# Side-chain requirements of a minibinder against a bleomycin resistance protein

The site considered here, on the bleomycin resistance protein from Rhodobacterales, poses a problem of mixed chemistry. Its strands present tryptophan and tyrosine rings, while the adjoining loops are rich in histidines and acidic residues. A binder has to cover the rings while leaving the nearby polar groups with partners, whether its own atoms or water. Every structure and every judgment of binding below comes from prediction, and none has been measured.

The target sequence is: MEQTSQTVTIRPAIPVVRIFDLQKARDYYIDYLGFSLDWEYQHEEDLPIYMQISRSGCILHLSEHHGDATPGSTCFVPIDNAMALHAELGEKRYRNIKPALDAMPWGLQITVTDPFGNRLRFCEQRSRGS

The starting binder, 94 residues long, is: GESLSEKVERLFGEIIDQLLEILAEVDPEDDDLKTRVTVNIMLKRKMRGEILARIRAGEDEDEIDEFLERVMKRSRKQVRENRRLLAEAKARNQ

A model of the two together, with the target as the first chain:
């Protein structure tokens, strides 16, 4: 059955995150935060990289291109198990970083800051029966 | 002959047309491949604009032409990769 043009479906946004150094971005997002590199584009050696990374259902684009995004952005990222993520990040030896596990009225939260000032706010939101 | 600006328009037009053909063949439900090809097209349009601006600014046309040829070599490789991914996606839907 064909859908009519009167219906709009909006899918989850893919944030575009500003980066300034490809190796620092890979060390942080892939090696530390456990994202996978899905694909990347570069017009020529030493020119800006544009890449897609993902972990579970979280998809981000990382861009070295001027104007694609403003540095210092924040993404709110719902997760199902903040304590497990906190343990994972605490056990990794990426620059000996130890993120805080914050108990908020709405749930357990871990805020991390990348080398460029962008933040990811991972949050296991409070639910009845847990 | 063809001016450098006309060469830029022609070469990028060829790449973008090929990517648009690939995009048209992607399964409507394959959001990941659609996004991947769409971003490739967007980046090619941006690079075309940047190269045309360098020509308008009077930068050395021999240097721009050499750069253009390197970008096109990589762009053709990217088109081949996207065609391969399209073929793989079609095979999984068999």
């Amino acid at each position: 059955m064909e859908q009519t043009s009167q219906t709009v479906t909006i899918r989850p946004a893919i944030p575009v995150v500003r980066i300034f150094d490809l190796q620092k971005a890979r060390d942080y997002y892939i090696d530390y935060l456990g994202f996978s590199l899905d694909w990347e584009y570069q017009h020529e050696e030493d020119l800006p990289i544009y890449m897609q990374i993902s972990r579970s259902g979280c998809i981000l684009h990382l861009s070295e291109h001027h104007g694609d995004a403003t540095p210092g952005s924040t993404c709110f990222v719902p997760i199902d198990n903040a304590m497990a993520l906190h343990a994972e990040l605490g056990e990794k030896r990426y620059r000996n970083i130890k993120p805080a596990l914050d108990a908020m009225p709405w749930g357990l939260q871990i805020t991390v800051t990348d080398p460029f000032g962008n933040r990811l706010r991972f949050c296991e939101q409070r639910s009845r029966g847990s | 002959g063809e001016s450098l600006s006309e060469k830029v328009e022609r070469l990028f037009g060829e790449i973008i047309d090929q990517l648009l053909e690939i995009l048209a063949e992607v399964d409507p439900e394959d959001d990941d491949l659609k996004t991947r090809v769409t971003v490739n097209i967007m980046l090619k349009r941006k690079m075309r604009g940047e190269i045309l601006a360098r020509i308008r600014a009077g930068e050395d046309e021999d240097e721009i032409d050499e750069f253009l040829e390197r970008v096109m070599k990589r762009s053709r490789k990217q088109v081949r990769e996207n065609r391969r991914l399209l073929a793989e996606a079609k095979a999984r839907n068999q």

In the starting model, binder helix 2 lays Arg36, Val39, Asn40 and Leu43 across a patch formed by target Trp39, Tyr41 and Tyr50. Helix 3 follows the target loop from Gln42 to Leu47. Each mutant is made from the best design so far and compared with it.

## The aromatic patch and the helices around it

The first mutant changes glutamate 29 to threonine, arginine 36 to glycine and leucine 43 to phenylalanine. The predicted effect is strongly negative, and no reliable complex emerges. Originally, binder Glu29 grazes target Arg11, while Arg36 lies against target Trp39 and Tyr41, with a backbone hydrogen bond to the latter. Binder Leu43 sits among target Tyr41, Tyr50 and His65. Glycine may loosen the helix and phenylalanine may crowd the rings, but their effects cannot be separated.

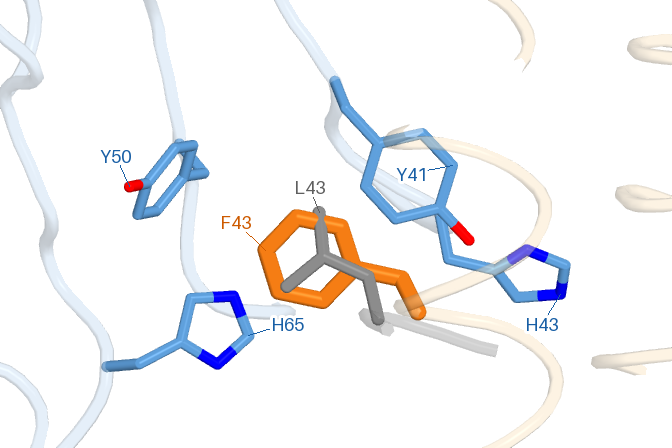
Leucine 43 to phenylalanine, with the old side chain in gray, the new one in orange and target Tyr41, His43, Tyr50 and His65 in blue. Here and below, any dashes link polar atoms that lie close in one sampled model; the discussion ignores those that don't recur across predictions.

Changing serine 75 to alanine, in helix 3, is favored by the calculation, and the swap is carried forward. Neither residue makes a persistent contact with the target, so contacts do not explain the gain. Alanine's greater preference for helices may steady this part of the binder.

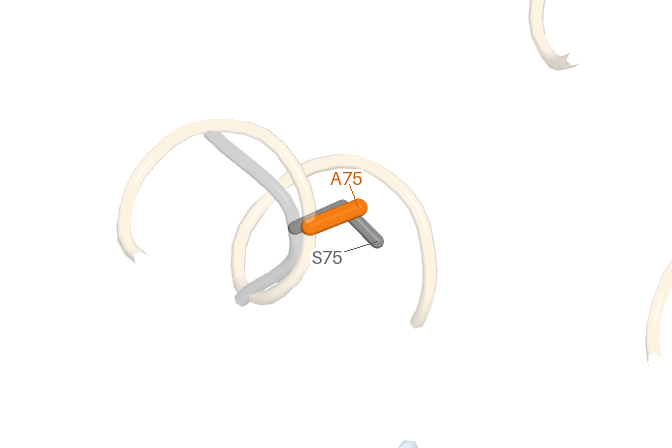
Serine 75 to alanine, with no target residue near enough to be drawn.

A mutant combining arginine 36 to valine with arginine 70 to histidine ranks far worse. It cannot be placed on the target with confidence. The swaps remove a long side chain from the aromatic patch and the arginine that forms a salt bridge with target Glu44. Valine has less reach and histidine is mostly uncharged, so either could be responsible.

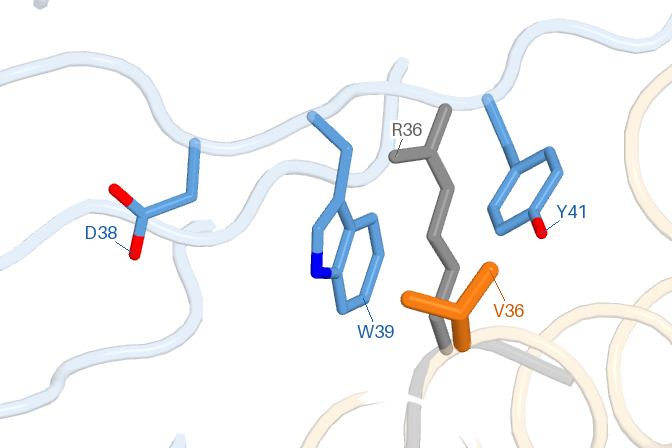
Arginine 36 to valine, beside target Asp38, Trp39 and Tyr41.

Arginine 36 to methionine, leucine 43 to alanine and phenylalanine 67 to methionine are together strongly disfavored. The binding geometry is again uncertain. Alanine probably leaves a gap among the rings that surround binder Leu43, but the other swaps also alter residues that touch target Trp39, Tyr41 and Leu47.

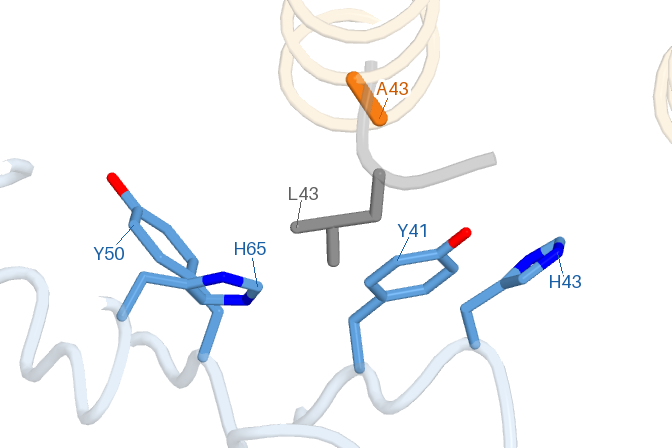
Leucine 43 to alanine, among target Tyr41, His43, Tyr50 and His65.

## The target histidines and their surroundings

With methionine 47 to isoleucine, in helix 2, the ranking is essentially unchanged, and the swap is not retained. Both side chains rest against target His43, and binder Lys46 gains contact with target His65. Either hydrophobic shape appears acceptable here.

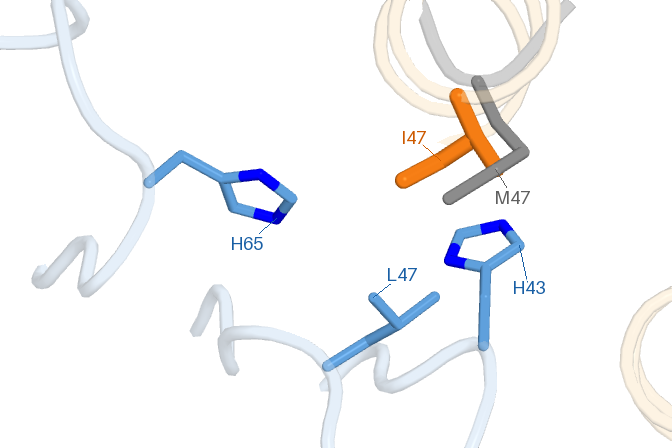
Methionine 47 to isoleucine, near target His43, Leu47 and His65.

The single swap of lysine 44 to tyrosine has a large negative predicted effect. In the best design so far, this lysine only brushes target His43, yet the mutant has no well-defined placement. So slight a contact does not account for the loss. A rigid ring may fit poorly here, or the positive charge may matter near an acidic loop.

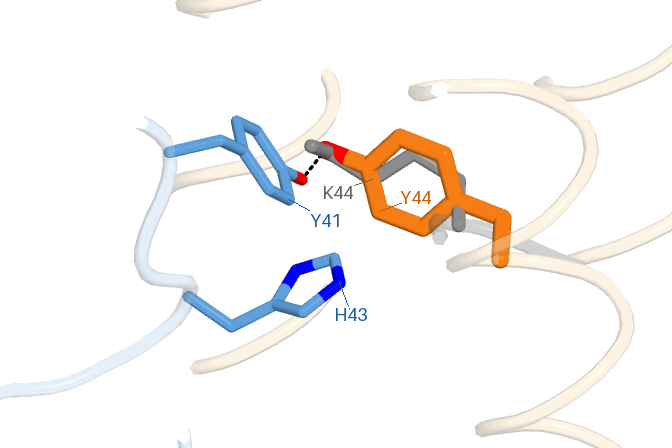
Lysine 44 to tyrosine, beside target Tyr41 and His43.

Isoleucine 64 to leucine is about neutral in the calculation, so isoleucine stays. Neither isomer engages the target steadily from this position in helix 3, and their similar size and hydrophobicity presumably leave the fold undisturbed.

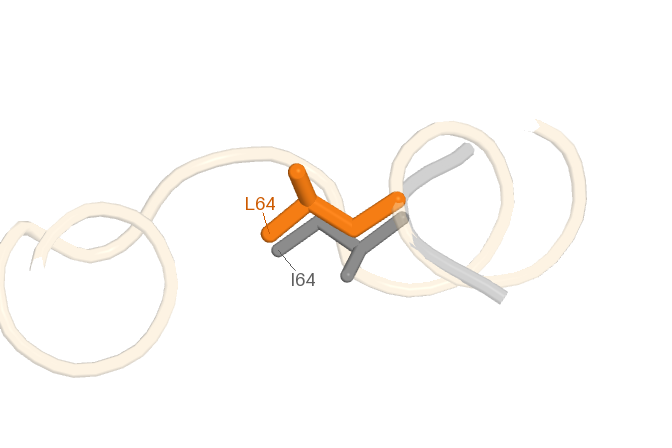
Isoleucine 64 to leucine, with no target residue within drawing distance.

Pairing methionine 47 to histidine with arginine 74 to histidine gives a mutant that ranks far worse. Binder His47 hydrogen-bonds to target His43 and touches target His65. Position 74, however, keeps its contact with target His43 but no longer reaches Glu44, and binder Leu43 loses its backbone hydrogen bond to target His43. Removing a positive charge beside a glutamate may outweigh the new bond, although neither swap is tested alone.

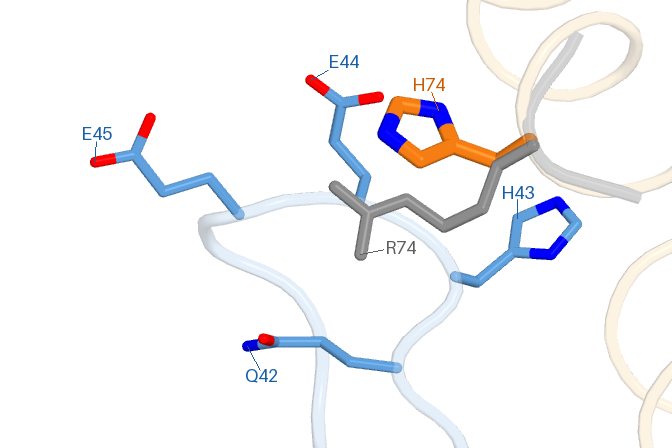
Arginine 74 to histidine, alongside target Gln42, His43, Glu44 and Glu45.

## The strand face and the charged rim

The calculation strongly disfavors the combination of threonine 35 to isoleucine, asparagine 40 to glutamine and leucine 68 to phenylalanine. Position 35 still skims target Ile14, Trp39, Gln52 and His61, and position 68 still has no lasting target contact. The changes gather around target Tyr41: binder Gln40 maintains contact and Lys44 gains a hydrogen bond to it, but Arg36 and Val39 lose their hold on it. The longer glutamine may disturb the fit around this ring, or phenylalanine may shift the helices.

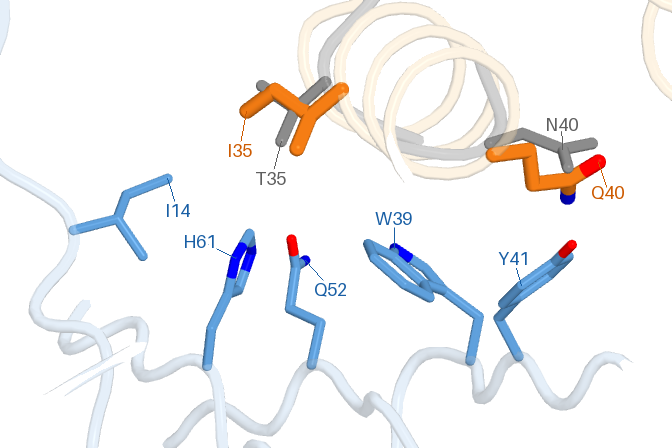
Threonine 35 to isoleucine and asparagine 40 to glutamine, with target Ile14, Trp39, Tyr41, Gln52 and His61.

For lysine 46 to leucine together with asparagine 82 to glutamine, the predicted effect is sharply negative. Binder Lys46 forms a salt bridge with target Asp68 and a hydrogen bond to the backbone of target His66. Leucine supplies neither and simply leans on target His65. Since binder Gln82 preserves the hydrogen bond to target Tyr41, the lost lysine is the likelier cause, though it is not isolated.

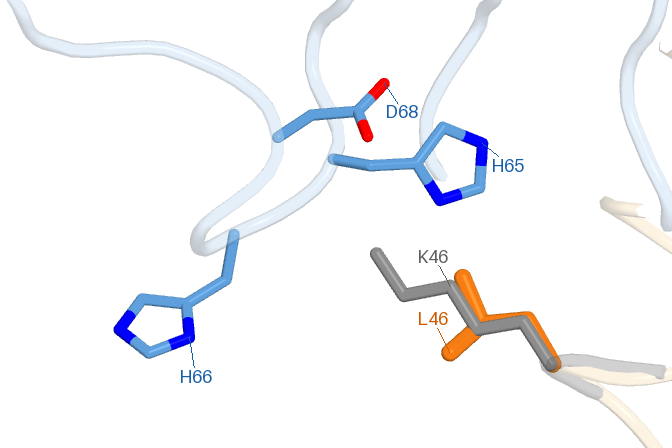
Lysine 46 to leucine, near target His65, His66 and Asp68.

A mutant with glutamate 29 to aspartate, methionine 42 to arginine and phenylalanine 67 to leucine ranks better, and all three swaps are kept. Binder Arg42 takes over the salt bridge to target Asp68 from Lys46, where methionine had no steady contact. Binder Leu67 meets target Glu44, whereas phenylalanine met target Leu47, and Asp29 gives up a marginal contact with target Arg11. Elsewhere, binder Lys46, Met47 and Val71 gain contacts with target His65, Leu47 and His43, respectively. Both the added charge and a closer fit could contribute.

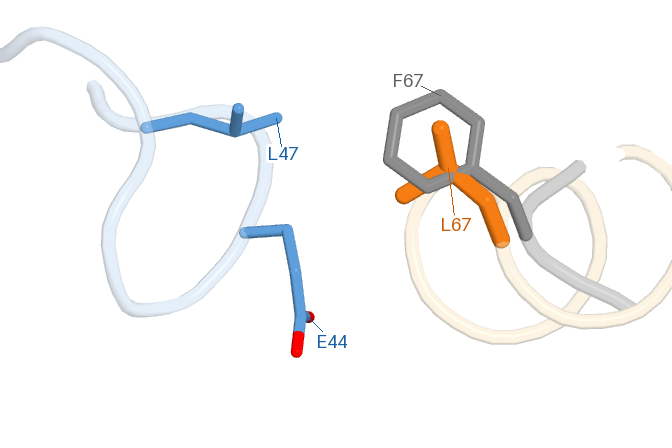
Phenylalanine 67 to leucine, beside target Glu44 and Leu47.

Aspartate 32 to methionine, early in helix 2, leaves the ranking about level and is not adopted. Methionine reaches target Ile59, whereas aspartate has no consistent partner. An extra hydrophobic contact at the periphery thus need not improve the prediction.

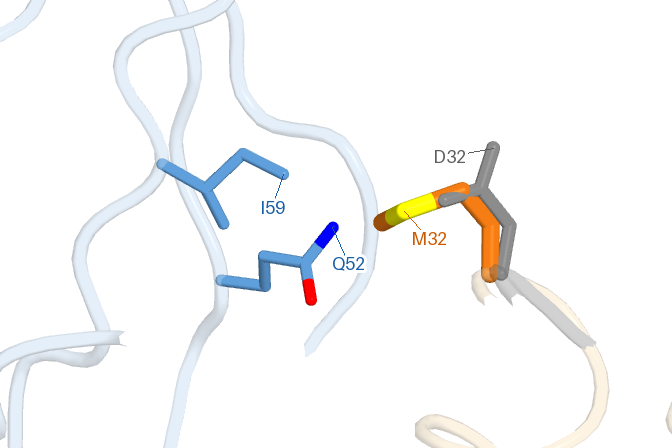
Aspartate 32 to methionine, with target Gln52 and Ile59.

## The middle of helix 2

Leucine 43 to proline with glutamine 78 to asparagine is heavily disfavored. The calculation finds no dependable arrangement of the two proteins. Proline lacks the amide hydrogen that a helix needs and probably distorts helix 2 where it crosses the target's rings. The shorter asparagine may also fail to reach target Tyr41 and the backbone of Gln42, both engaged by binder Gln78.

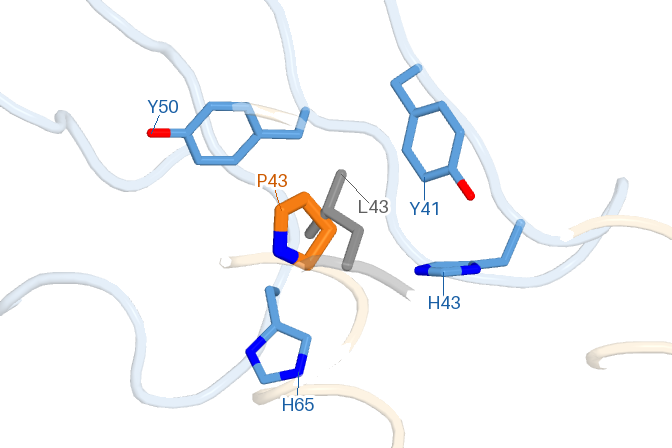
Leucine 43 to proline, among target Tyr41, His43, Tyr50 and His65.

When threonine 35 to isoleucine accompanies methionine 47 to isoleucine, the predicted effect is positive, and this mutant becomes the best design so far. Binder Ile35 adds target Trp39 to its light contacts, while Ile47 keeps target His43 and trades Leu47 for His65. Target His43 gains a hydrogen bond from binder Lys44 and close contact with Leu43, though it loses the backbone bond with that leucine. Binder Lys46 recovers its salt bridge to target Asp68.

Earlier, Ile47 alone is neutral and Ile35 belongs to a strongly disfavored mutant. The gain may therefore come from Ile35 without its former companions, from the pairing, or from the swaps retained in between.

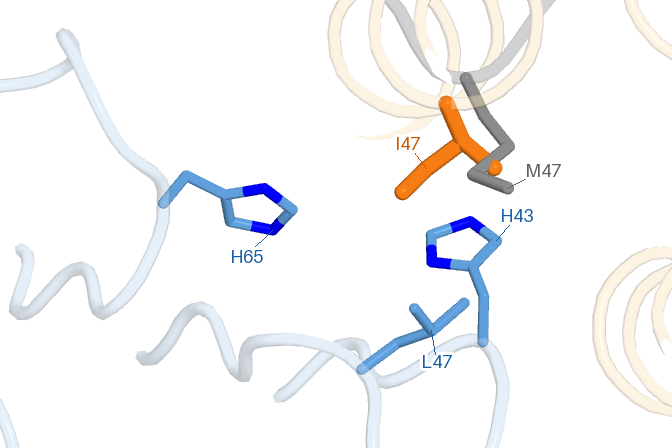
Methionine 47 to isoleucine, with target His43, Leu47 and His65.

## The acidic loop and the adjoining strand

The mutant carrying arginine 54 to leucine, arginine 70 to leucine and arginine 74 to methionine ranks much worse. Its position on the target is unresolved. Binder Arg54 has no regular target contact, but Arg70 pairs with target Glu44, and Arg74 lies along target His43 and Glu44. Stripping positive charge from the surface facing this acidic loop is a plausible cause.

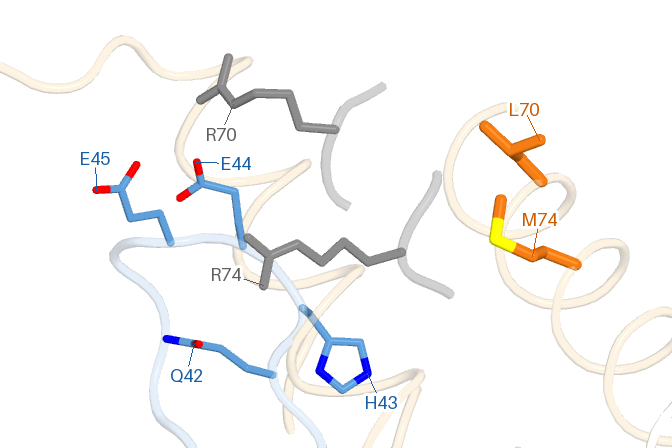
Arginine 74 to methionine and arginine 70 to leucine, with the mutant laid onto the earlier design's pose beside target Gln42, His43, Glu44 and Glu45.

A strongly negative predicted effect follows from arginine 36 to leucine with leucine 67 to tyrosine. Binder Leu36 preserves the contacts with target Trp39 and Tyr41, and Tyr67 touches target Leu47 as well as Glu44, so the local contacts explain little. At target His43, binder Leu43 exchanges its packing for a backbone hydrogen bond, Lys44 loses its hydrogen bond and Val71 loses contact. That rearrangement, or the loss of arginine's charge near target Asp38, may be the cost.

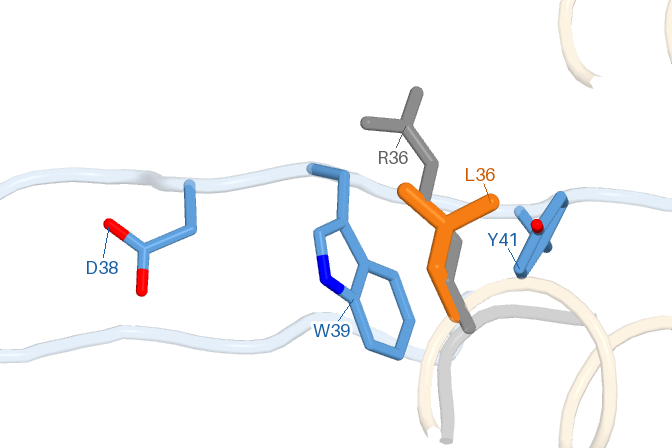
Arginine 36 to leucine, beside target Asp38, Trp39 and Tyr41.

Valine 71 to tyrosine ranks worse and is set aside. The tyrosine keeps contact with target His43 and adds a hydrogen bond to it. However, binder Leu43 and Leu67 lose contact with target His43 and Glu44, respectively, and binder Gln78 loses its bond to the backbone of target Gln42. The larger ring seems to gain its bond by displacing its neighbors.

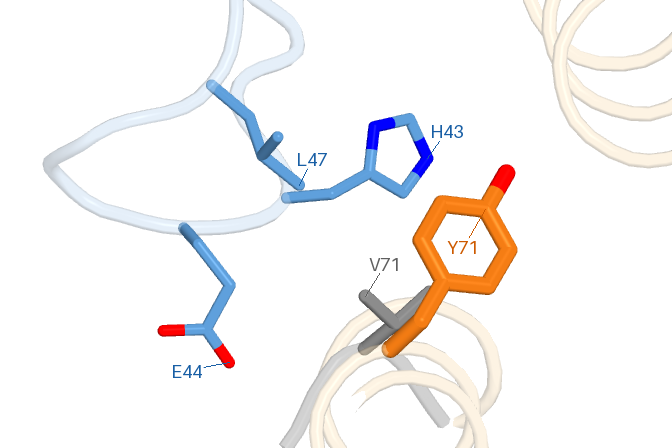
Valine 71 to tyrosine, near target His43, Glu44 and Leu47.

## The interface as a whole

The best design overall is: GESLSEKVERLFGEIIDQLLEILAEVDPDDDDLKIRVTVNIRLKRKIRGEILARIRAGEDEDEIDELLERVMKRARKQVRENRRLLAEAKARNQ

It carries glutamate 29 to aspartate, threonine 35 to isoleucine, methionine 42 to arginine, methionine 47 to isoleucine, phenylalanine 67 to leucine and serine 75 to alanine. It ranks far better than the starting design, and its interface is predicted with confidence.

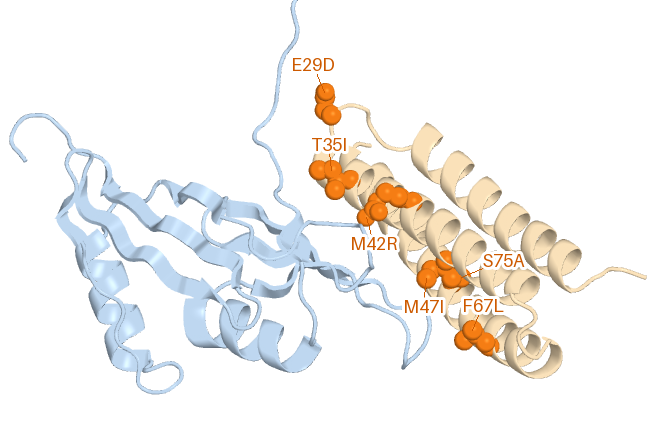
The final complex, with the target in pale blue, the binder in pale orange and the side chains that differ from the start as orange spheres.

The predictions favor a binder that covers target Trp39, Tyr41 and Tyr50 with the long side chain of Arg36 and the aliphatic Val39 and Leu43, supported by the amides of Asn40, Gln78 and Asn82. Around target His43 and Glu44, they favor moderately sized hydrophobic residues at binder positions 47, 67 and 71, with lysine at 44. The rim calls for complementary charge: binder Arg42 and Lys46 facing target Asp68, binder Arg70 and Arg74 facing target Glu44, and binder Asp31 facing target Arg11. Away from the contacts, alanine is preferred to serine at binder position 75.

Many of these preferences rest on grouped swaps or on modelled contacts alone. The most direct warnings are against tyrosine at binder positions 44 and 71. The predictions also disfavor mutants that replace Arg36 or Leu43, put glycine or proline in helix 2, or remove positive charge opposite the acidic loops. They favor preserving the fit around target Tyr41 and His43 over adding a hydrogen bond that disturbs it.